# Mutations in a minibinder against a nitroreductase family oxidoreductase

The target is a deazaflavin-dependent oxidoreductase of the nitroreductase family, from Actinomycetota.

Target sequence: MPPDAPQANSPFWWIWERATTVHSAAYKLSNGRVGGKAYGVPVVLVDSVGRKSGKRRTHPLLCDEQGENIVIVASKGGVDKHPAWYHNLKASPETKINWRGENRRVRARETEGAERQRLWDRMAEVYPTYNQYQSRTERQIPVIVLEPAA

Starting binder sequence: NLKEEIKKLKIIIIVLIIAITIAEIILFLLEKFGGPDSKKKQKKVKQIIISLLMEKYDYIDELHEVEDDLEAEQQ

Predicted structure:
């Protein structure tokens, strides 16, 4: 929660804070049924550690499951900068995810070359909008594999 | 300043939640009352909902980053 929640008595901001907390909890308790899909594209909850604050934050991300691995894409809608969770995950690549209600420890690995392209193509098969996002920016949108960790 | 940026991001996120809710109501009505001729419209609305959800997640990530920045400044 932000340290200076604006107008803590306001029903608008109070509701906002509770809704985001409830969404994460509901996803975990329902084994990913609540908030766990985007019309055929699965959603994983990925934790990252804020590189400045040290706080753990939970991010719902579109993903593709490949064997034991979970693939995510740092698209940020094709904006010319990487999302903050990408940088946080690079700084602290061992983290926790919740996949369909199951907590797993993972290590994030950025893919390159042919591996990156293959995984990108697969993600774009499931969600073709990723190709539009790539066309909006000169940055190569990172593709991250979340591998099982001990 | 960072506090104003947090306020703006929270407003954007709430507007997106409202838009998603409206789009989901539209989808429900198309599925219940639209008949077979509405399948193409249903697919379009689903794509809109996915796009809005992606934007919401992107703004939540930005909000977390700005919140982290604010905490770092207050140390």
């Amino acid at each position: 929660m932000p340290p200076d929640a604006p107008q803590a008595n306001s029903p608008f901001w109070w509701i906002w804070e509770r809704a985001t907390t409830v969404h994460s909890a509901a996803y975990k308790l329902s084994n990913g049924r609540v908030g766990g899909k985007a019309y055929g594209v699965p959603v994983v909850l990925v934790d990252s550690v804020g590189r400045k604050s040290g706080k753990r934050r939970t991010h719902p991300l579109l993903c593709d499951e490949q064997g034991e691995n979970i693939v995510i894409v740092a698209s940020k809608g094709g904006v010319d900068k990487h999302p903050a969770w990408y940088h946080n995950l690079k700084a602290s690549p061992e983290t926790k995810i919740n996949w369909r209600g199951e907590n797993r420890r993972v290590r994030a690995r950025e893919t390159e070359g042919a591996e990156r392209q293959r995984l990108w193509d697969r993600m774009a098969e499931v969600y073709p909008t990723y190709n539009q996002y790539q066309s909006r920016t000169e940055r190569q949108i990172p593709v991250i594999v979340l591998e099982p960790a001990a | 300043n960072l506090k104003e940026e947090i306020k703006k991001l929270k407003i954007i996120i709430i507007v997106l939640i409202i838009a998603i809710t409206i789009a989901e109501i539209i989808l429900f009505l198309l599925e219940k009352f639209g008949g077979p001729d509405s399948k193409k419209k249903q697919k379009k609305v689903k794509q809109i909902i996915i796009s809005l959800l992606m934007e919401k997640y992107d703004y939540i990530d930005e909000l977390h980053e700005v919140e982290d920045d604010l905490e770092a400044e207050q140390q």

All structures and binding outcomes here are computed predictions, not measurements.

## 1. Binder position 13

Leucine in place of Ile13 is predicted to be harmless. Both residues pack from the binder's first helix against the target's Trp16, which suggests that either hydrophobic shape serves. The starting design remains the baseline.

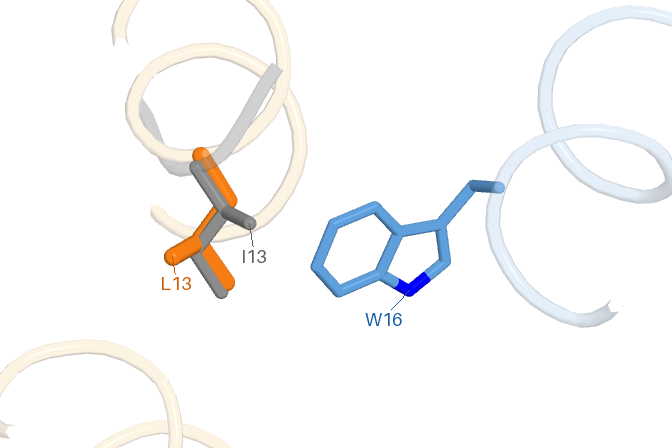
Leucine in place of Ile13 beside Trp16, with the old side chain gray, the new one orange and target residues blue. These views use one predicted model apiece and draw its polar contacts as dashes; the discussion ignores those that don't recur across predictions.

## 2. Binder positions 50 and 62

With glutamate in place of Ile50 and arginine in place of Glu62, predicted affinity decreases sharply. No reliable complex emerges. Both sit on the second helix, where Ile50 packs against the target's Ala38, Tyr39 and Tyr127, and Glu62 pairs with its Lys76 and Lys81. Burying a charge or facing lysines with arginine could each be costly.

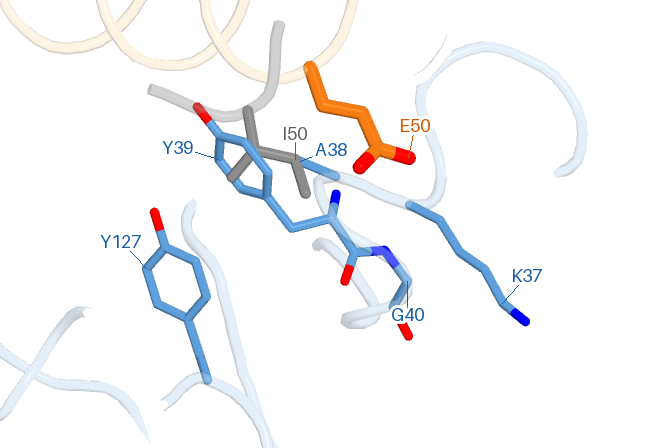
Glutamate in place of Ile50, with target Ala38, Tyr39 and Tyr127.

## 3. Binder position 64

Tyrosine in place of His64 is predicted to be helpful. Histidine rests against the target's Arg57; tyrosine keeps that contact and also reaches His59, probably because its larger ring covers more of the strand. This mutant becomes the baseline.

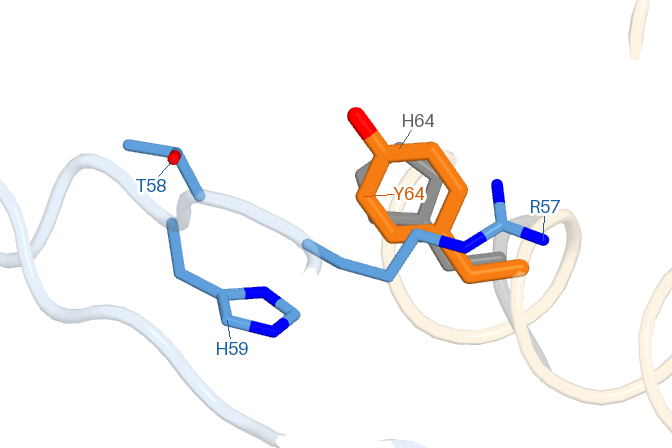
Tyrosine in place of His64, with target Arg57, Thr58 and His59.

## 4. Binder positions 10, 24, 58 and 62

This mutant carries tyrosine in place of Lys10, tryptophan in place of Glu24, serine in place of Asp58 and aspartate in place of Glu62. Predicted affinity is much lower, and the binder's placement is uncertain. In the baseline, Lys10 lies against target Trp13 and Trp16, Glu24 hydrogen-bonds to target Tyr39, Asp58 meets target Lys76, and Glu62 grazes that lysine. No single mutation can be blamed.

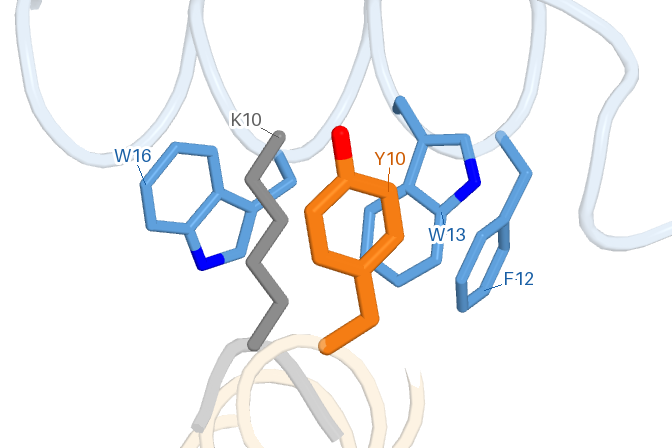
Tyrosine in place of Lys10, overlaid on the baseline pose, with target Phe12, Trp13 and Trp16.

## 5. Binder position 11

Valine in place of Ile11 leaves predicted affinity essentially unchanged. Isoleucine only brushes the target's Trp13 and the shorter valine makes no lasting contact, so the position seems peripheral. The baseline keeps isoleucine.

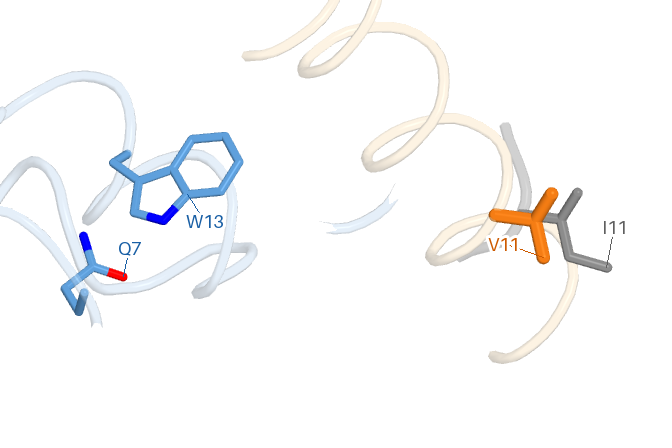
Valine in place of Ile11, with target Gln7 and Trp13.

## 6. Binder positions 24, 49, 63 and 65

Together, alanine in place of Glu24, asparagine in place of Ile49, histidine in place of Leu63 and proline in place of Glu65 are predicted to be very harmful. The complex cannot be modelled reliably. Glu24 and Ile49 ordinarily contact target Tyr39, Leu63 meets target Trp16, and Glu65 forms a salt bridge with target Arg51. Polar replacements may weaken packing and proline may distort the helix, but the effects are inseparable.

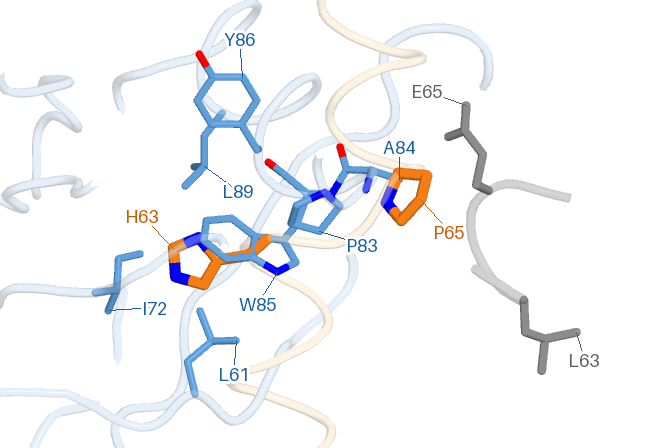
Proline in place of Glu65 and histidine in place of Leu63, overlaid on the baseline pose, with target Pro83, Ala84 and Trp85.

## 7. Binder position 68

Predicted affinity decreases steeply with leucine in place of Asp68. The aspartate hydrogen-bonds to the target's Ser53 and forms a salt bridge with its Arg57. Leucine is similar in size but can do neither, which plausibly explains why no dependable binding mode remains.

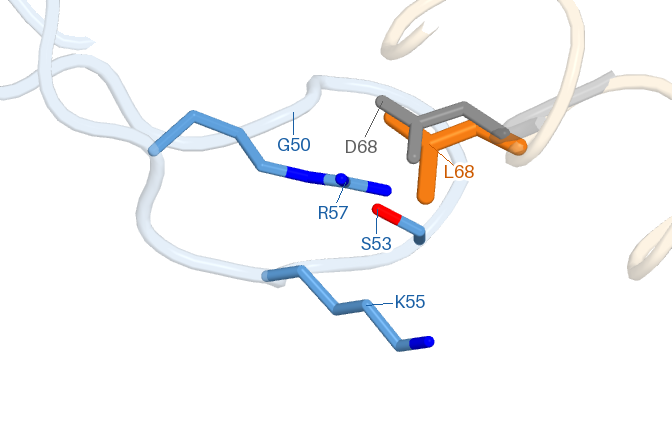
Leucine in place of Asp68, overlaid on the baseline pose, with target Ser53, Lys55 and Arg57.

## 8. Binder positions 10 and 65

Arginine in place of Lys10, combined with tyrosine in place of Glu65, gives a far lower predicted affinity. Arginine preserves the packing against target Trp13 and Trp16. Tyrosine still touches target Ala84 but forfeits the salt bridge to Arg51, while binder Leu53 gains contact with target Tyr39. Position 65 is the likelier cause, though this mutant does not isolate it.

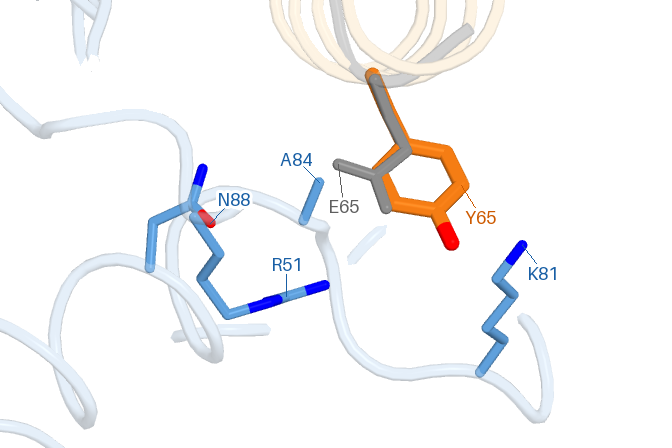
Tyrosine in place of Glu65, with target Arg51, Lys81, Ala84 and Asn88.

## 9. Binder positions 50 and 62

Tryptophan in place of both Ile50 and Glu62 is predicted to be strongly harmful, and the binder finds no convincing position. The large ring may crowd the site that Ile50 occupies among target Ala38, Tyr39 and Tyr127. Glu62 only skims target Lys76, but its replacement could also contribute.

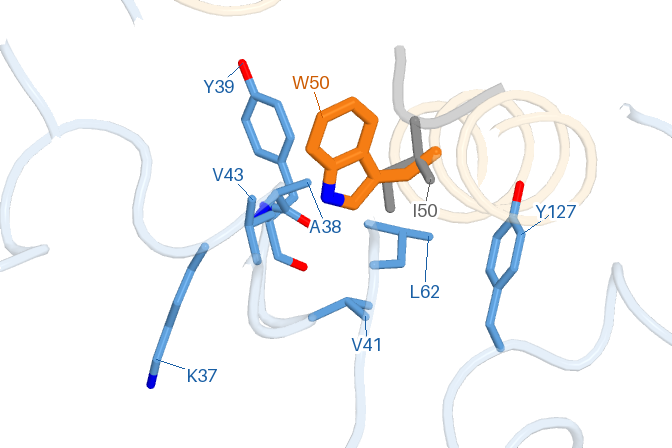
Tryptophan in place of Ile50, overlaid on the baseline pose, with target Tyr39, Val41, Leu62 and Tyr127.

## 10. Binder position 65

With tryptophan in place of Glu65, predicted affinity is far lower. Glutamate sits against the target's Ala84 and pairs with its Arg51, whereas the mutant has no trustworthy placement. Taken with the proline and tyrosine mutants, this suggests that a flexible, acidic side chain suits the site.

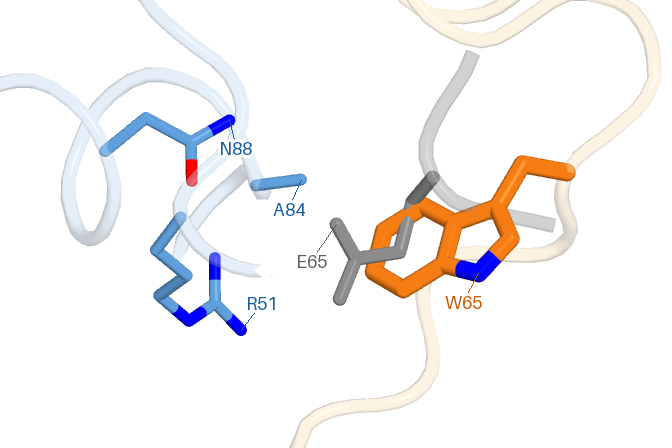
Tryptophan in place of Glu65, overlaid on the baseline pose, with target Arg51, Ala84 and Asn88.

## 11. Binder positions 17 and 50

Predicted affinity increases with glutamate in place of Ile17 and methionine in place of Ile50. Position 17 loses a marginal contact with target Trp16. Methionine keeps target Ala38 and Tyr127 and exchanges Tyr39 for Val41 and Leu62, perhaps because an unbranched, nonpolar chain adapts well to this site.

Nearby, binder Asp61 gains a salt bridge to target Lys76, binder Glu65 switches from target Arg51 to Lys81, and binder Met54 leaves target Tyr130. Neither mutation is tested alone, and both enter the baseline.

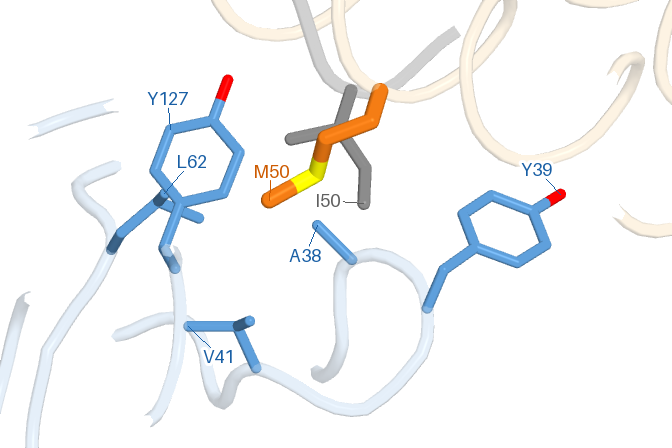
Methionine in place of Ile50, with target Ala38, Tyr39, Val41, Leu62 and Tyr127.

## 12. Binder positions 10, 46, 68 and 69

Here the binder has leucine in place of Lys10, histidine in place of Lys46, isoleucine in place of Asp68 and alanine in place of Asp69. Predicted affinity decreases greatly, leaving no credible complex. In the baseline, Lys10 grazes target Glu17, Lys46 meets target Tyr39, and Asp69 pairs with target Lys52. Asp68 hydrogen-bonds to the target backbone from Arg51 to Ser53, which isoleucine's side chain cannot do. Given the leucine result, that loss alone might suffice.

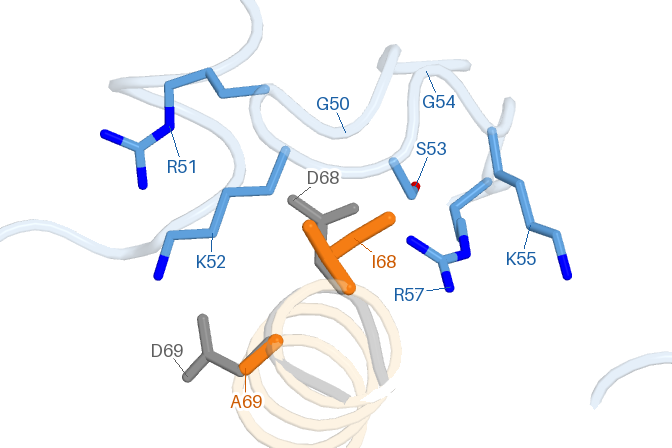
Isoleucine in place of Asp68 and alanine in place of Asp69, overlaid on the baseline pose, with target Arg51, Lys52 and Ser53.

## 13. Binder position 24

Glutamine in place of Glu24 is predicted to be harmless. The hydrogen bond to the target's Tyr39 disappears without a replacement, so it apparently contributes little. The baseline retains glutamate.

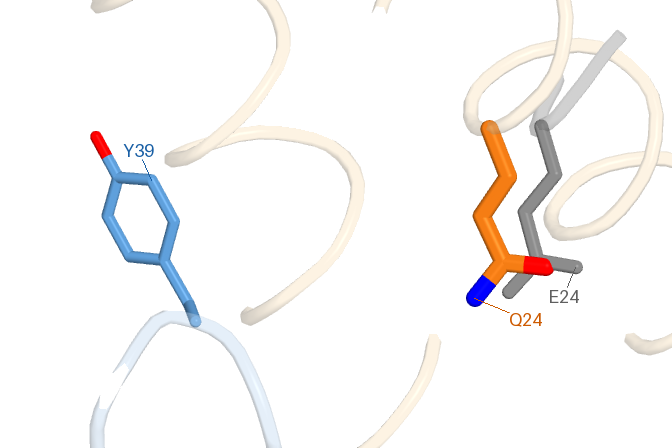
Glutamine in place of Glu24, with target Tyr39.

## 14. Binder position 56

Predicted affinity is lower with leucine in place of Lys56. Neither residue touches the target consistently, so local contacts do not explain the result. The binder shifts, however: its Glu24, Leu27 and Lys46 leave target Tyr39, and its Lys10 approaches the like-charged target Lys55. The mutant is set aside.

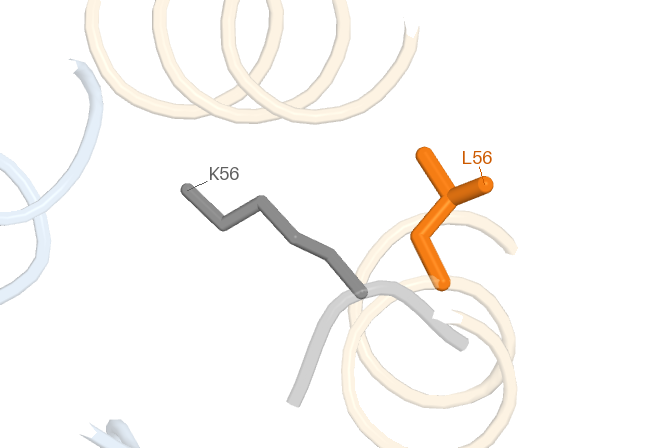
Leucine in place of Lys56, with no target residue near enough to draw.

## 15. Binder positions 54, 56, 57 and 71

This mutant combines glutamate in place of Met54, leucine in place of Lys56, glutamine in place of Tyr57 and aspartate in place of Glu71. Predicted affinity is higher, and it becomes the baseline.

Met54 packs against target Leu62 and Tyr127. Glutamate stays beside Tyr127, reaches Tyr133 and hydrogen-bonds to Ser75 and Tyr130, whose hydroxyls can satisfy a carboxylate. At position 57, packing on target Pro60 gives way to contact with Leu61 and a hydrogen bond to the Leu62 backbone. Asp71 preserves the salt bridge to target Lys55, and Leu56 still has no steady partner.

The binder also shifts, moving its Ile49 from target Tyr39 to Val41 and its Glu17 onto target His23. The new hydrogen bonds may account for the gain, but the credit belongs to the whole set, which includes a mutation predicted to be harmful alone.

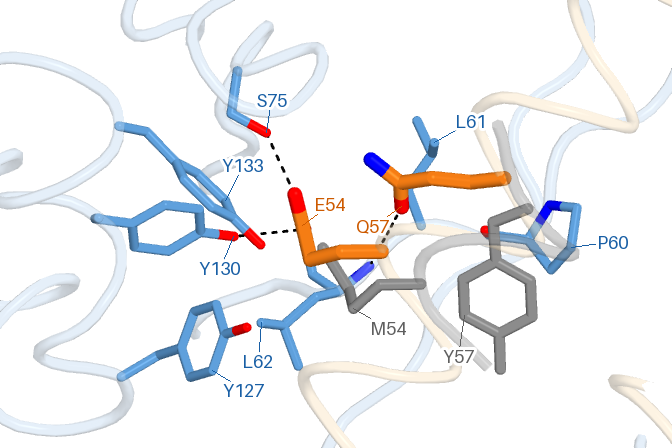
Glutamate in place of Met54 and glutamine in place of Tyr57, with target Leu61, Leu62, Ser75 and Tyr130.

## 16. Binder positions 24 and 61

Asparagine in place of both Glu24 and Asp61 is predicted to be severely harmful. The binder shifts, and Asn24 stays against target Tyr39 while adding hydrogen bonds to the backbone of Ala38 and Gly40. Asp61 hydrogen-bonds to the backbone of target Ala84 and Trp85 at the start of a helix, a favorable setting for negative charge. Neutral Asn61 abandons those bonds for target His59, which is the more plausible cause, though it is not isolated.

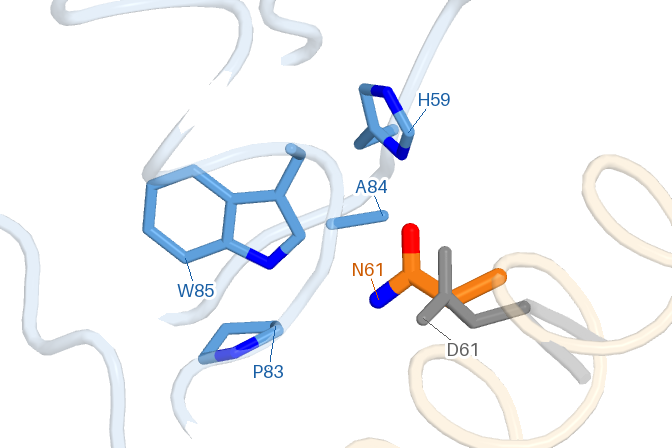
Asparagine in place of Asp61, with target His59, Pro83, Ala84 and Trp85.

## What the predictions favor

Mutant 15 is the best design, with a confidently modelled interface and a predicted affinity far higher than at the start. It carries Glu17, Met50, Glu54, Leu56, Gln57, Tyr64 and Asp71.

Final binder sequence: NLKEEIKKLKIIIIVLEIAITIAEIILFLLEKFGGPDSKKKQKKVKQIIMSLLEELQDYIDELYEVEDDLDAEQQ

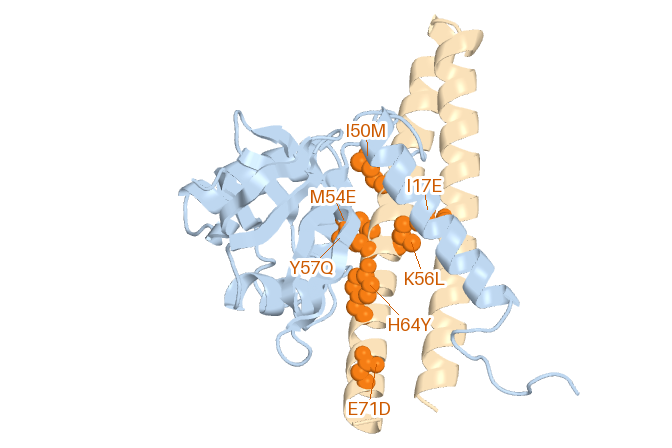
The final complex, with the target pale blue, the binder pale orange and side chains that differ from the start as orange spheres.

The binder's second helix carries most of the interface. The predictions favor a flexible hydrophobe at position 50, against target Val41, Leu62 and Tyr127, and tyrosine at 64, along target Arg57 to His59. They also favor hydrogen-bonding residues at 54, facing target Ser75 and Tyr130, and at 57, facing the target's Leu62 backbone, although these are tested only as part of a set.

Acidic residues suit position 61 at the target's Ala84 and Trp85 backbone, 65 beside its Ala84, 68 at its Ser53 and Arg57, and 71 at its Lys55. The first helix contacts target Trp16, His23 and Tyr39 and tolerates conservative mutations at 11, 13 and 24.

The predictions argue most clearly against hydrophobes at 68, aromatics at 65 and leucine at 56 on its own. Combined mutants also caution against charge or great bulk at 50, proline at 65 and loss of the charge at 61.